The site on this target, a MoaD/ThiS family protein from Micrococcales, poses a mixed chemical problem. A binder has to cover hydrophobic side chains on a set of strands, accommodate charged residues beside them, and hold a C-terminal tail made of proline, phenylalanine, alanine and glycine.

Target sequence: MAMLIRYFAAASAATGIEEETLELERELTLGQLESLLGERHPGDAGSANRSTAGSGGPSGRIGGRRALSDVLTRCSFLRNGAATTDRSTVLAPTDSIDVLPPFAGG

Starting design, an 84-residue minibinder: SRMEREVRRLMRHLKRVARAWAIFYVQMSKRGEIKEPFNVDYVLGQLRAEIEREIPGLSEKKIKKMLKKLRKKLKKALKKFEAQ

Folding the sequences together gives this model.
């Protein structure tokens, strides 16, 4: 079963992609999803990986790409078109999740 | 052309972004969790940044045309979801 994740604005800039699918067997909470996405998209600046420090990564190619986990703390979410703020909300493995930057400028 | 296909694909994505922001705002406003009016210019600024990132070198004239269409879509979505 596959969850569709769509990234917008700053979240898209952090991941370098507009969307991805996750193969999931079970439900998970929004908080668990945030952790999983943060692990998939660690960025360059917060990485302990020394091999990337001097090579430059573009945005997809510039070494300054932010860790998605930092971006997610301020993001808003839609679950199947419904505004979802409680991180304990249970998500089905087939849900669609939209990751939005903070609504009011920040 | 290939450029036109890229613009068309990006426009589909950005319309989704605009709709998602409209939905989020309206639902949160109805819950009393957002009291400020919707900031259309802030959202369009974010959409412009995404256009420039995804298609570097796209002309200012084309960008303005895209943003004009996105502004209309955004306002339409706000009206639609307030009525629900």
């Amino acid at each position: 079963m596959a969850m569709l994740i769509r990234y917008f604005a700053a979240a898209s800039a952090a991941t370098g992609i507009e969307e991805e699918t996750l193969e999931l067997e079970r439900e998970l909470t929004l908080g668990q999803l945030e952790s999983l996405l943060g692990e998939r998209h660690p960025g360059d600046a917060g990485s302990a990986n020394r091999s990337t420090a001097g090579s430059g990564g573009p945005s997809g190619r510039i070494g300054g790409r932010r860790a998605l986990s930092d971006v997610l703390t301020r993001c808003s979410f839609l679950r199947n078109g419904a505004a979802t703020t409680d991180r304990s909300t249970v998500l089905a493995p087939t849900d669609s999740i939209d990751v939005l930057p903070p609504f009011a400028g920040g | 052309s290939r450029m036109e296909r890229e613009v068309r694909r990006l426009m589909r994505h950005l319309k989704r972004v605009a709709r998602a922001w409209a939905i989020f705002y309206v639902q949160m406003s109805k819950r009393g969790e957002i009291k400020e009016p919707f900031n259309v210019d802030y959202v369009l600024g974010q959409l412009r940044a995404e256009i420039e990132r995804e298609i570097p070198g796209l002309s200012e004239k084309k960008i303005k045309k895209m943003l004009k269409k996105l502004r209309k879509k955004l306002k339409k979505a706000l009206k639609k979801f307030e009525a629900q």

The binder's first helix lies across target F8, L78 and L100 and reaches the loop around target A83. The binder's connecting loop meets F103 in the target's tail, and its second helix passes target A13 and E18. All structures and outcomes here are computed predictions, not measurements. Each variant is compared with its parent, the best design up to that point.

H13L+F24H alters two positions in the first helix, where H13 rests against target F8 and E18, and F24 against target S76, L78, A83 and L100. The predicted hold on the target is far looser, and the parent stays. The variant cannot be placed reliably on the target. Putting a polar ring in a largely hydrophobic patch is a plausible cause, but the two substitutions cannot be separated.

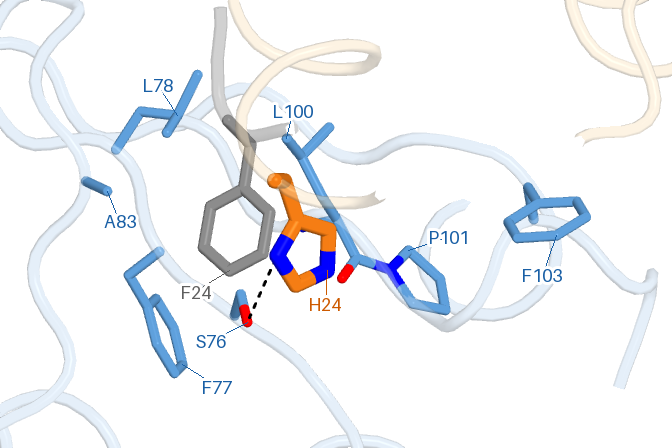
F24H, with the old side chain in gray, the new one in orange, and target S76, F77, L78, A83, L100, P101 and F103 in blue. Only one of the repeated predictions is pictured each time, with dashes for its possible hydrogen bonds; the discussion ignores those that don't recur across predictions.

E50Q neutralizes a second-helix glutamate that sits near the like-charged target E18. With this substitution, predicted binding stays about where it was, and the parent is kept. Q50 hydrogen bonds to the backbone of target A9, and binder Y42 meets target F103. The repulsion apparently costs little in the first place.

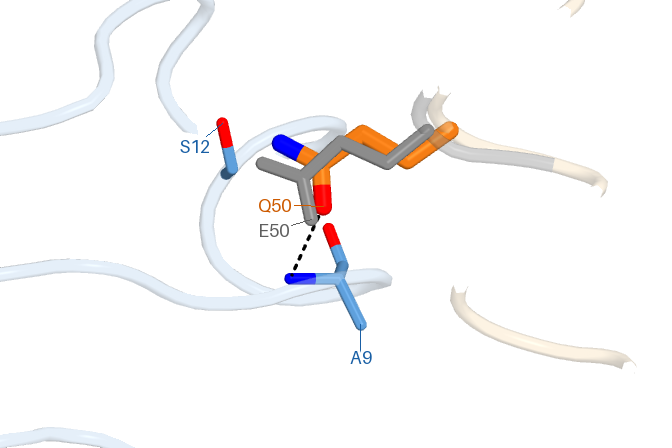
E50Q beside target A9 and S12.

F24D+Y42I replaces the binder ring lying on target L78 and L100, together with a second-helix tyrosine that grazes target P102. Predicted affinity is severely compromised, and the pair is dropped. There is no dependable model of the complex to read contacts from. Burying a carboxylate among leucines would be costly, and both variants lacking F24 fare very poorly, although neither changes it alone.

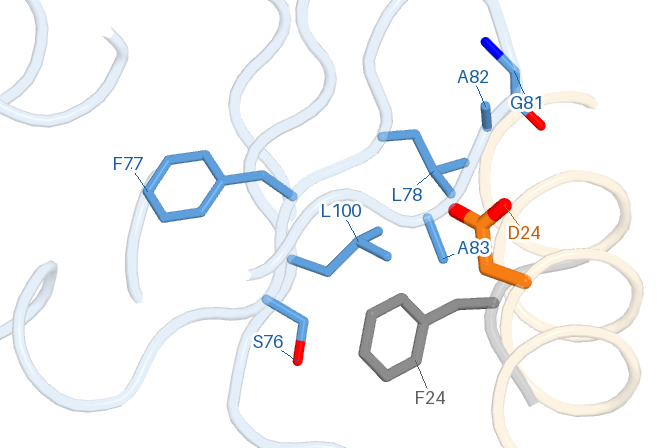
F24D, with the variant laid onto the parent's pose, among target S76, L78, A83 and L100.

E50T puts a short, neutral side chain in place of the binder glutamate near target E18. The variant roughly keeps its predicted affinity and is not carried forward. T50 only brushes target A9, while binder Y42 again reaches target F103. As with glutamine, removing this charge seems to matter little.

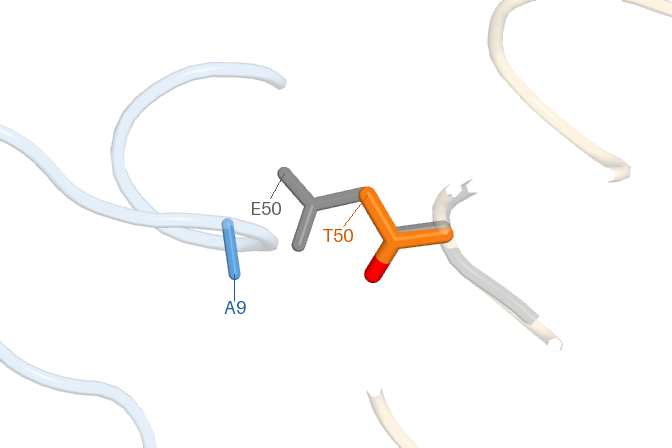
E50T near target A9, with the parent laid onto the variant's pose.

H13R+Y42F changes the histidine on target F8 and E18 and the tyrosine at the edge of target P102. The direction of predicted binding is upward, and this variant becomes the parent. R13 forms a salt bridge with target E18 and a hydrogen bond to the backbone of target Y7, while F42 lies against target A104. Arginine's reach and positive charge probably suit this acidic spot, though either substitution may contribute.

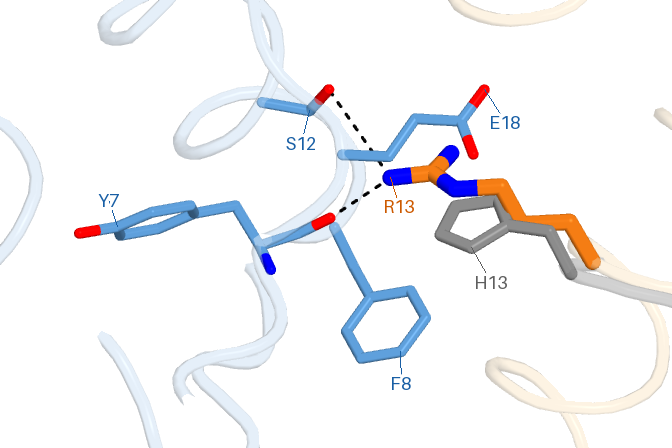
H13R with target Y7, F8, S12 and E18.

A20L enlarges a first-helix alanine whose only partner is target L100. The modelled hold is much tighter, and the substitution is carried forward. L20 spans target F8, L78, D98 and L100, and binder R16 also comes against target F8. Leucine likely fills space that a methyl group leaves empty, burying the hydrophobic face of the strands more completely.

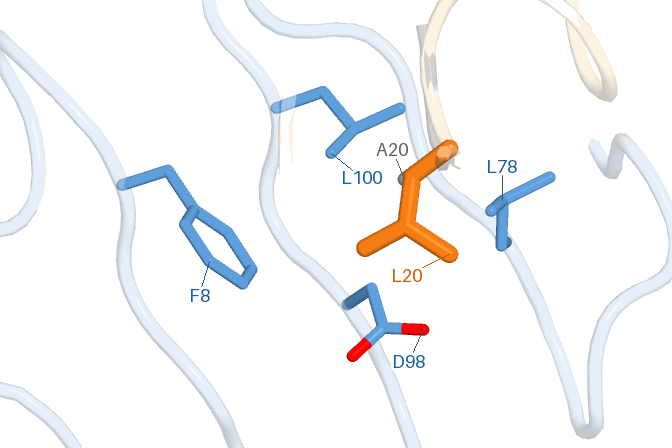
A20L among target F8, L78, D98 and L100.

V17A trims a valine, one helical turn away, that contacts target F8 and P101. If you make this substitution, predicted binding goes up, so it joins the parent. A17 still touches target F8, and binder W21, I23 and F24 pick up target L100, L78 and T85, respectively. The smaller side chain may let the rest of the helix settle more closely.

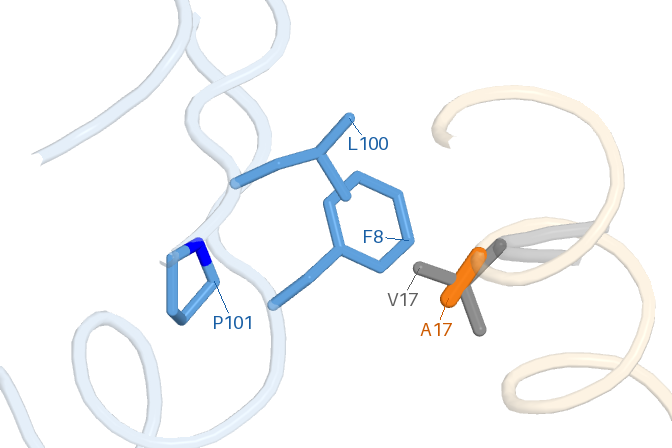
V17A beside target F8, L100 and P101.

Y25V removes a first-helix aromatic ring that leans on target F103. Computed affinity is compromised, and the parent keeps its tyrosine. V25 still touches target F103, so the contacts alone do not explain the loss. Valine presumably covers less of that phenyl group than a broad ring can.

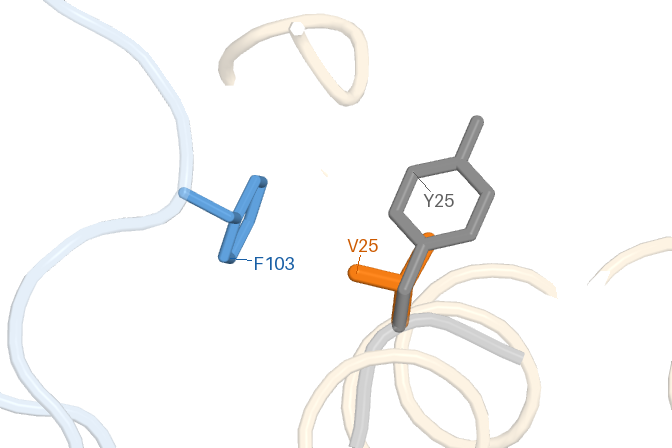
Y25V next to target F103.

E36H replaces a glutamate in the binder's loop that lies against target A104. The variant loses predicted affinity and is set aside. H36 finds no lasting partner, and binder N39 gives up both its contact with target A104 and its backbone-to-backbone hydrogen bond with target F103. The substitution may shift the loop away from the shape that pairs with the tail.

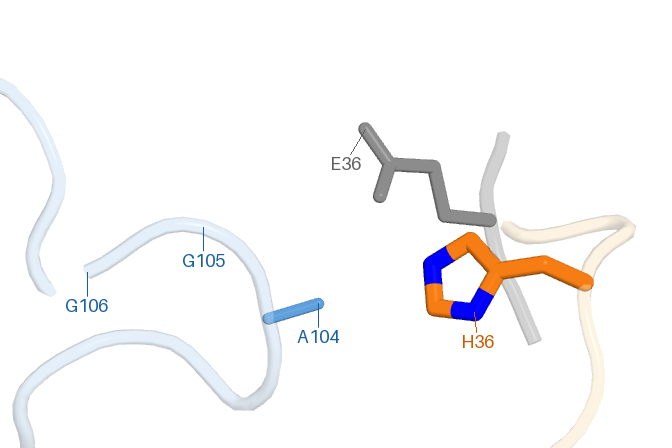
E36H near target A104, G105 and G106.

W21I exchanges a first-helix tryptophan that covers target L100, P101 and F103 and hydrogen bonds to the backbone of that proline. Predicted binding moves upward, giving a new parent. I21 retains target L100 and P101, and binder Q46 now reaches target P101 too. However, binder I23 and E36 lose their packing, and the N39 backbone bond to target F103 disappears. The contacts do not readily explain the gain; a compact hydrophobic side chain may simply fit more easily beside the tail.

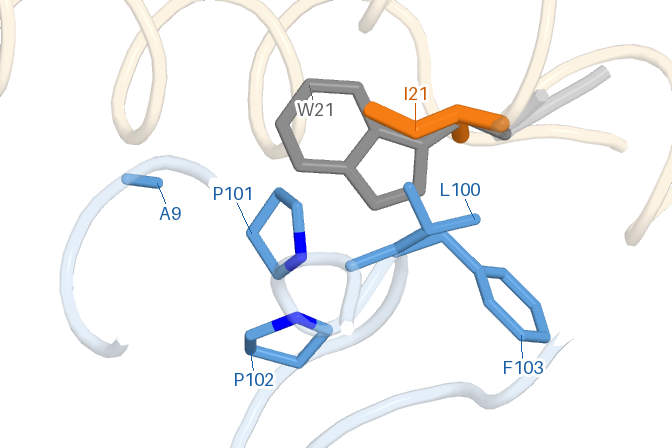
W21I with target A9, L100, P101, P102 and F103.

F42K+E50V alters the second helix, where F42 lies along target P102 through G105, and E50 now touches target A9 and hydrogen bonds to its backbone. The expected hold is looser, and neither substitution is kept. K42 barely reaches target A104, and V50 touches target A9 without the hydrogen bond. Among other shifts, binder V43 leaves target F103. Losing a flat surface for the tail is a likely cause, though valine may share the blame.

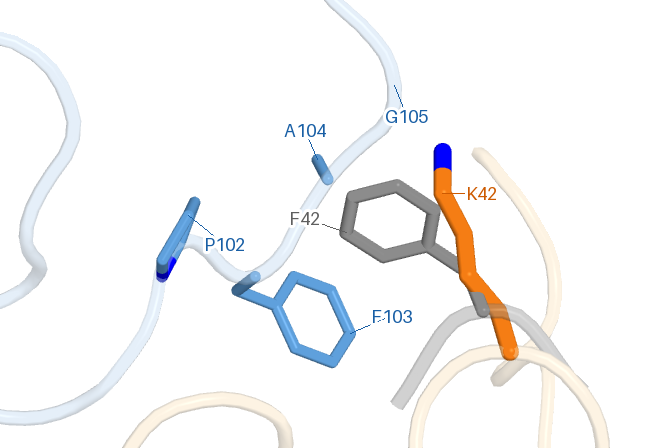
F42K alongside target P102, F103, A104 and G105.

E33W puts a large aromatic group at a binder loop position that only skims target T85. With it, predicted binding goes down, and the parent is unchanged. W33 makes no more of target T85 than glutamate does, and binder R13 loses contact with target F8. The added bulk seems to find nothing to bury itself against, but the cause of the decline is unclear.

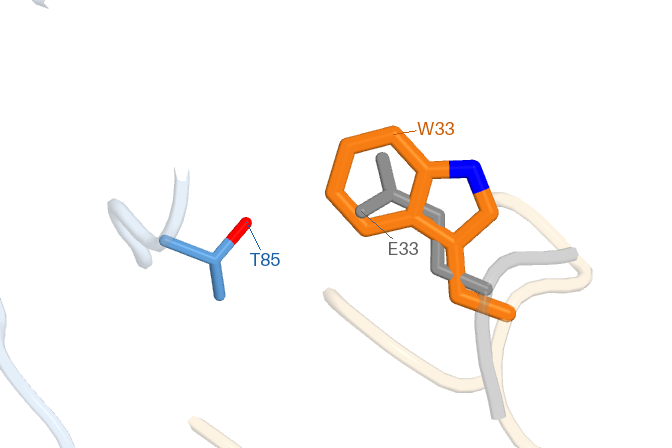
E33W near target T85.

Q46Y replaces the second-helix glutamine resting on target P101. Modelled affinity is compromised, so glutamine stays. Y46 touches both target P101 and P102, but binder F42 loses target P102 and binder V43 loses target F103. The new ring appears to win its contact by displacing neighbors that already hold the tail.

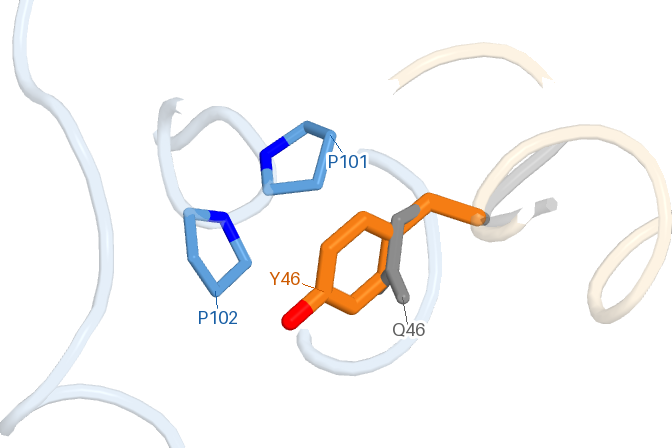
Q46Y against target P101 and P102.

I23L+E54K changes a first-helix isoleucine in glancing contact with target L78 and G81, and a second-helix glutamate with no steady partner. The variant gains predicted affinity and becomes the parent. L23 remains peripheral, whereas K54 forms a salt bridge with target E18. Binder E36 returns to target A104 and the N39 backbone bond to target F103 is restored, while a few other contacts lapse. Charge reversal is the more obvious explanation, but it is not tested alone.

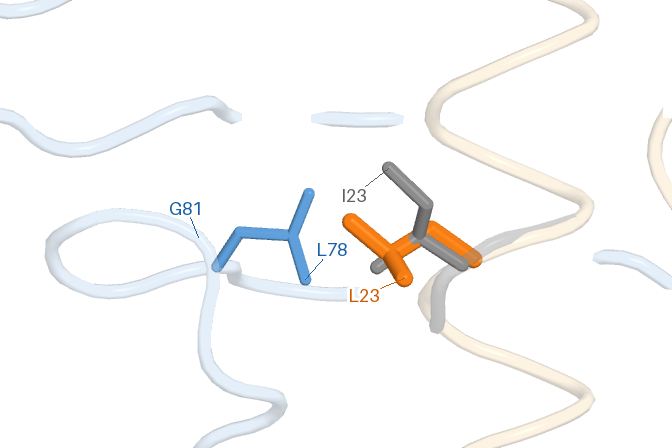
I23L beside target L78 and G81.

R13S shortens the arginine that pairs with target E18, lies on target F8 and bonds to the backbone of target Y7. The predicted direction for binding is downward, and arginine is retained. S13 keeps only a faint contact with target F8, and binder E36 and F38 lose their contacts with the tail. Serine is presumably too short, besides lacking the charge, which supports a role for arginine in the earlier paired gain.

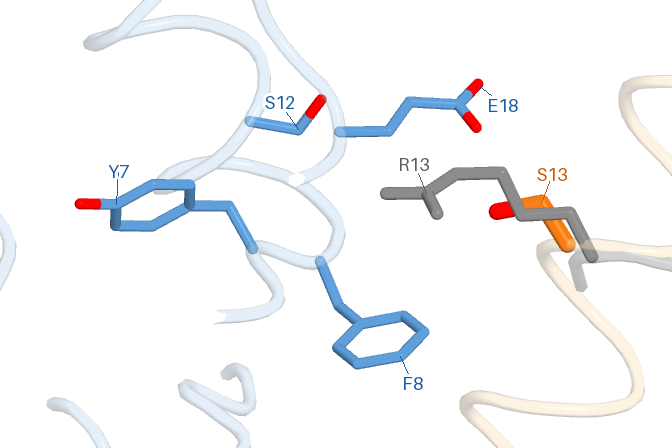
R13S with target Y7, F8, S12 and E18.

F42Y restores the hydroxyl to the binder ring that lies on target P102, A104 and G105. The computed hold is neither clearly tighter nor looser, and the parent keeps phenylalanine. Y42 meets the same tail residues, which suggests that the ring does the work and the hydroxyl matters little.

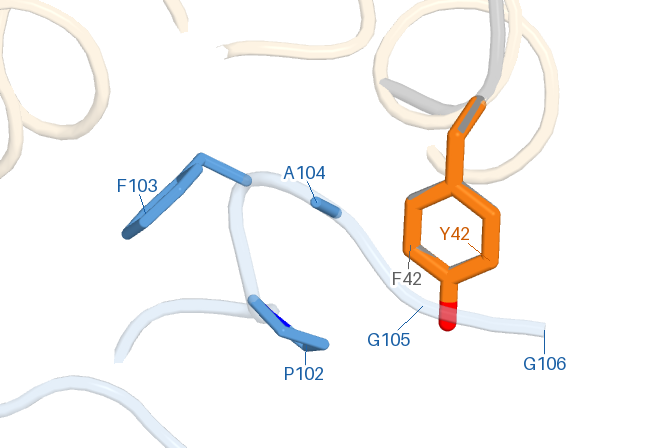
F42Y along target P102 through G106.

I21V+E50D shortens two binder side chains by a carbon each: I21 touches target L100, P101 and F103, and E50 touches target A9. If you make both, predicted binding essentially stays put, and the parent stands. V21 loses target L100, D50 keeps target A9, and binder K54 trades its salt bridge for a hydrogen bond to target S12. These conservative changes seem tolerated, although opposing effects could be cancelling.

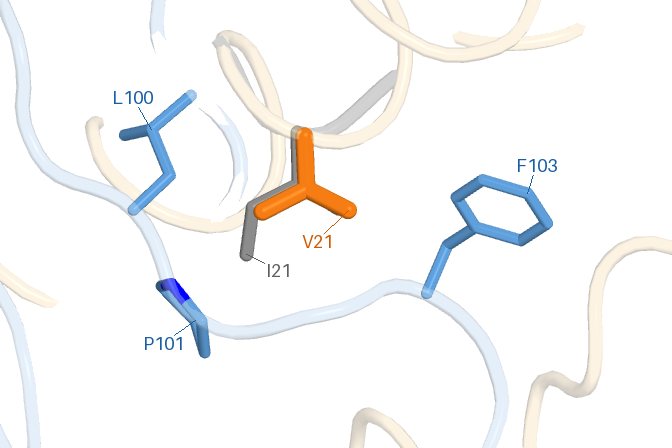
I21V beside target L100, P101 and F103.

A17G removes the binder methyl group that sits on target F8. Predicted affinity is about unaltered, and alanine stays. G17 scarcely touches target F8, binder I21 loses target L100, and binder Q46 gains a hydrogen bond to the backbone of target P102. Taken with the valine result, this suggests that being small matters more here than the contact itself.

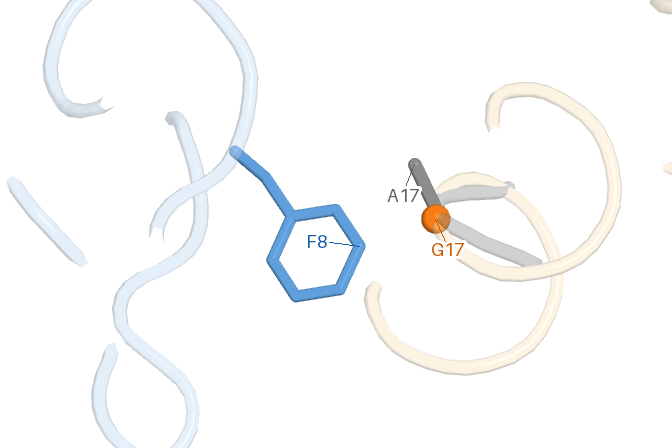
A17G next to target F8.

R9G removes a first-helix arginine that forms a salt bridge with target E18. The variant keeps roughly the same predicted affinity and is not adopted. G9 has no stable contact, and binder R13 loses target F8 and its bond to target Y7. With binder R13 and K54 also near target E18, this additional positive charge may be redundant.

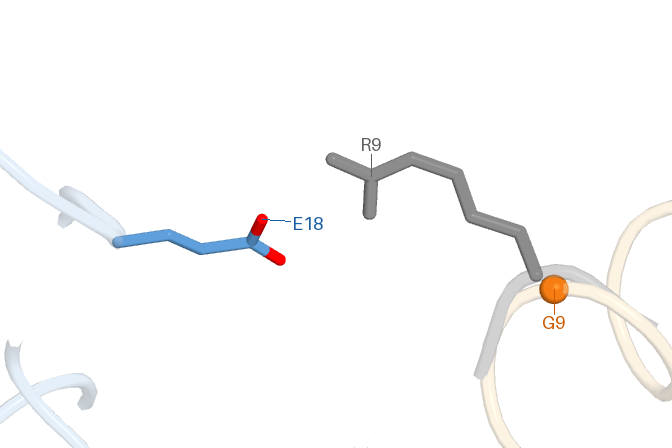
R9G near target E18.

The best design overall carries H13R+V17A+A20L+W21I+I23L+Y42F+E54K. It is predicted to bind far better than the starting design, and its interface is modelled with confidence.

Final sequence: SRMEREVRRLMRRLKRAARLIALFYVQMSKRGEIKEPFNVDFVLGQLRAEIERKIPGLSEKKIKKMLKKLRKKLKKALKKFEAQ

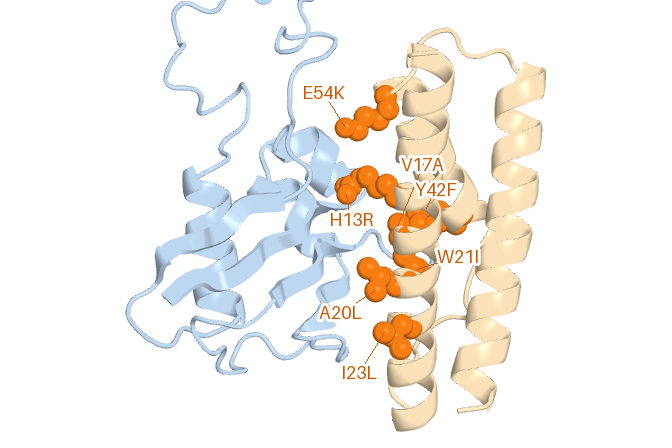
The whole final complex, with the target in pale blue, the binder in pale orange, and side chains that differ from the start as orange spheres.

The predictions favor a first helix whose hydrophobic face is sized to the target's strands: leucine at binder position 20 across target F8, L78 and L100, phenylalanine at 24, a small residue at 17, and a compact aliphatic one at 21. Binder Q27 and R31 add hydrogen bonds to the backbone around target A83, though neither is varied. Near target E18, the predictions favor arginine at 13, and perhaps lysine at 54, which is only tested with I23L. For the target's tail they favor aromatic rings at binder positions 25 and, probably, 42, with E36 and Q46 left in place. Binder positions 9 and 50 appear more forgiving. The choices to avoid are polar or charged replacements at 24, short side chains at 13 or 20, valine at 17 or 25, and bulky aromatics at 21, 33 or 46.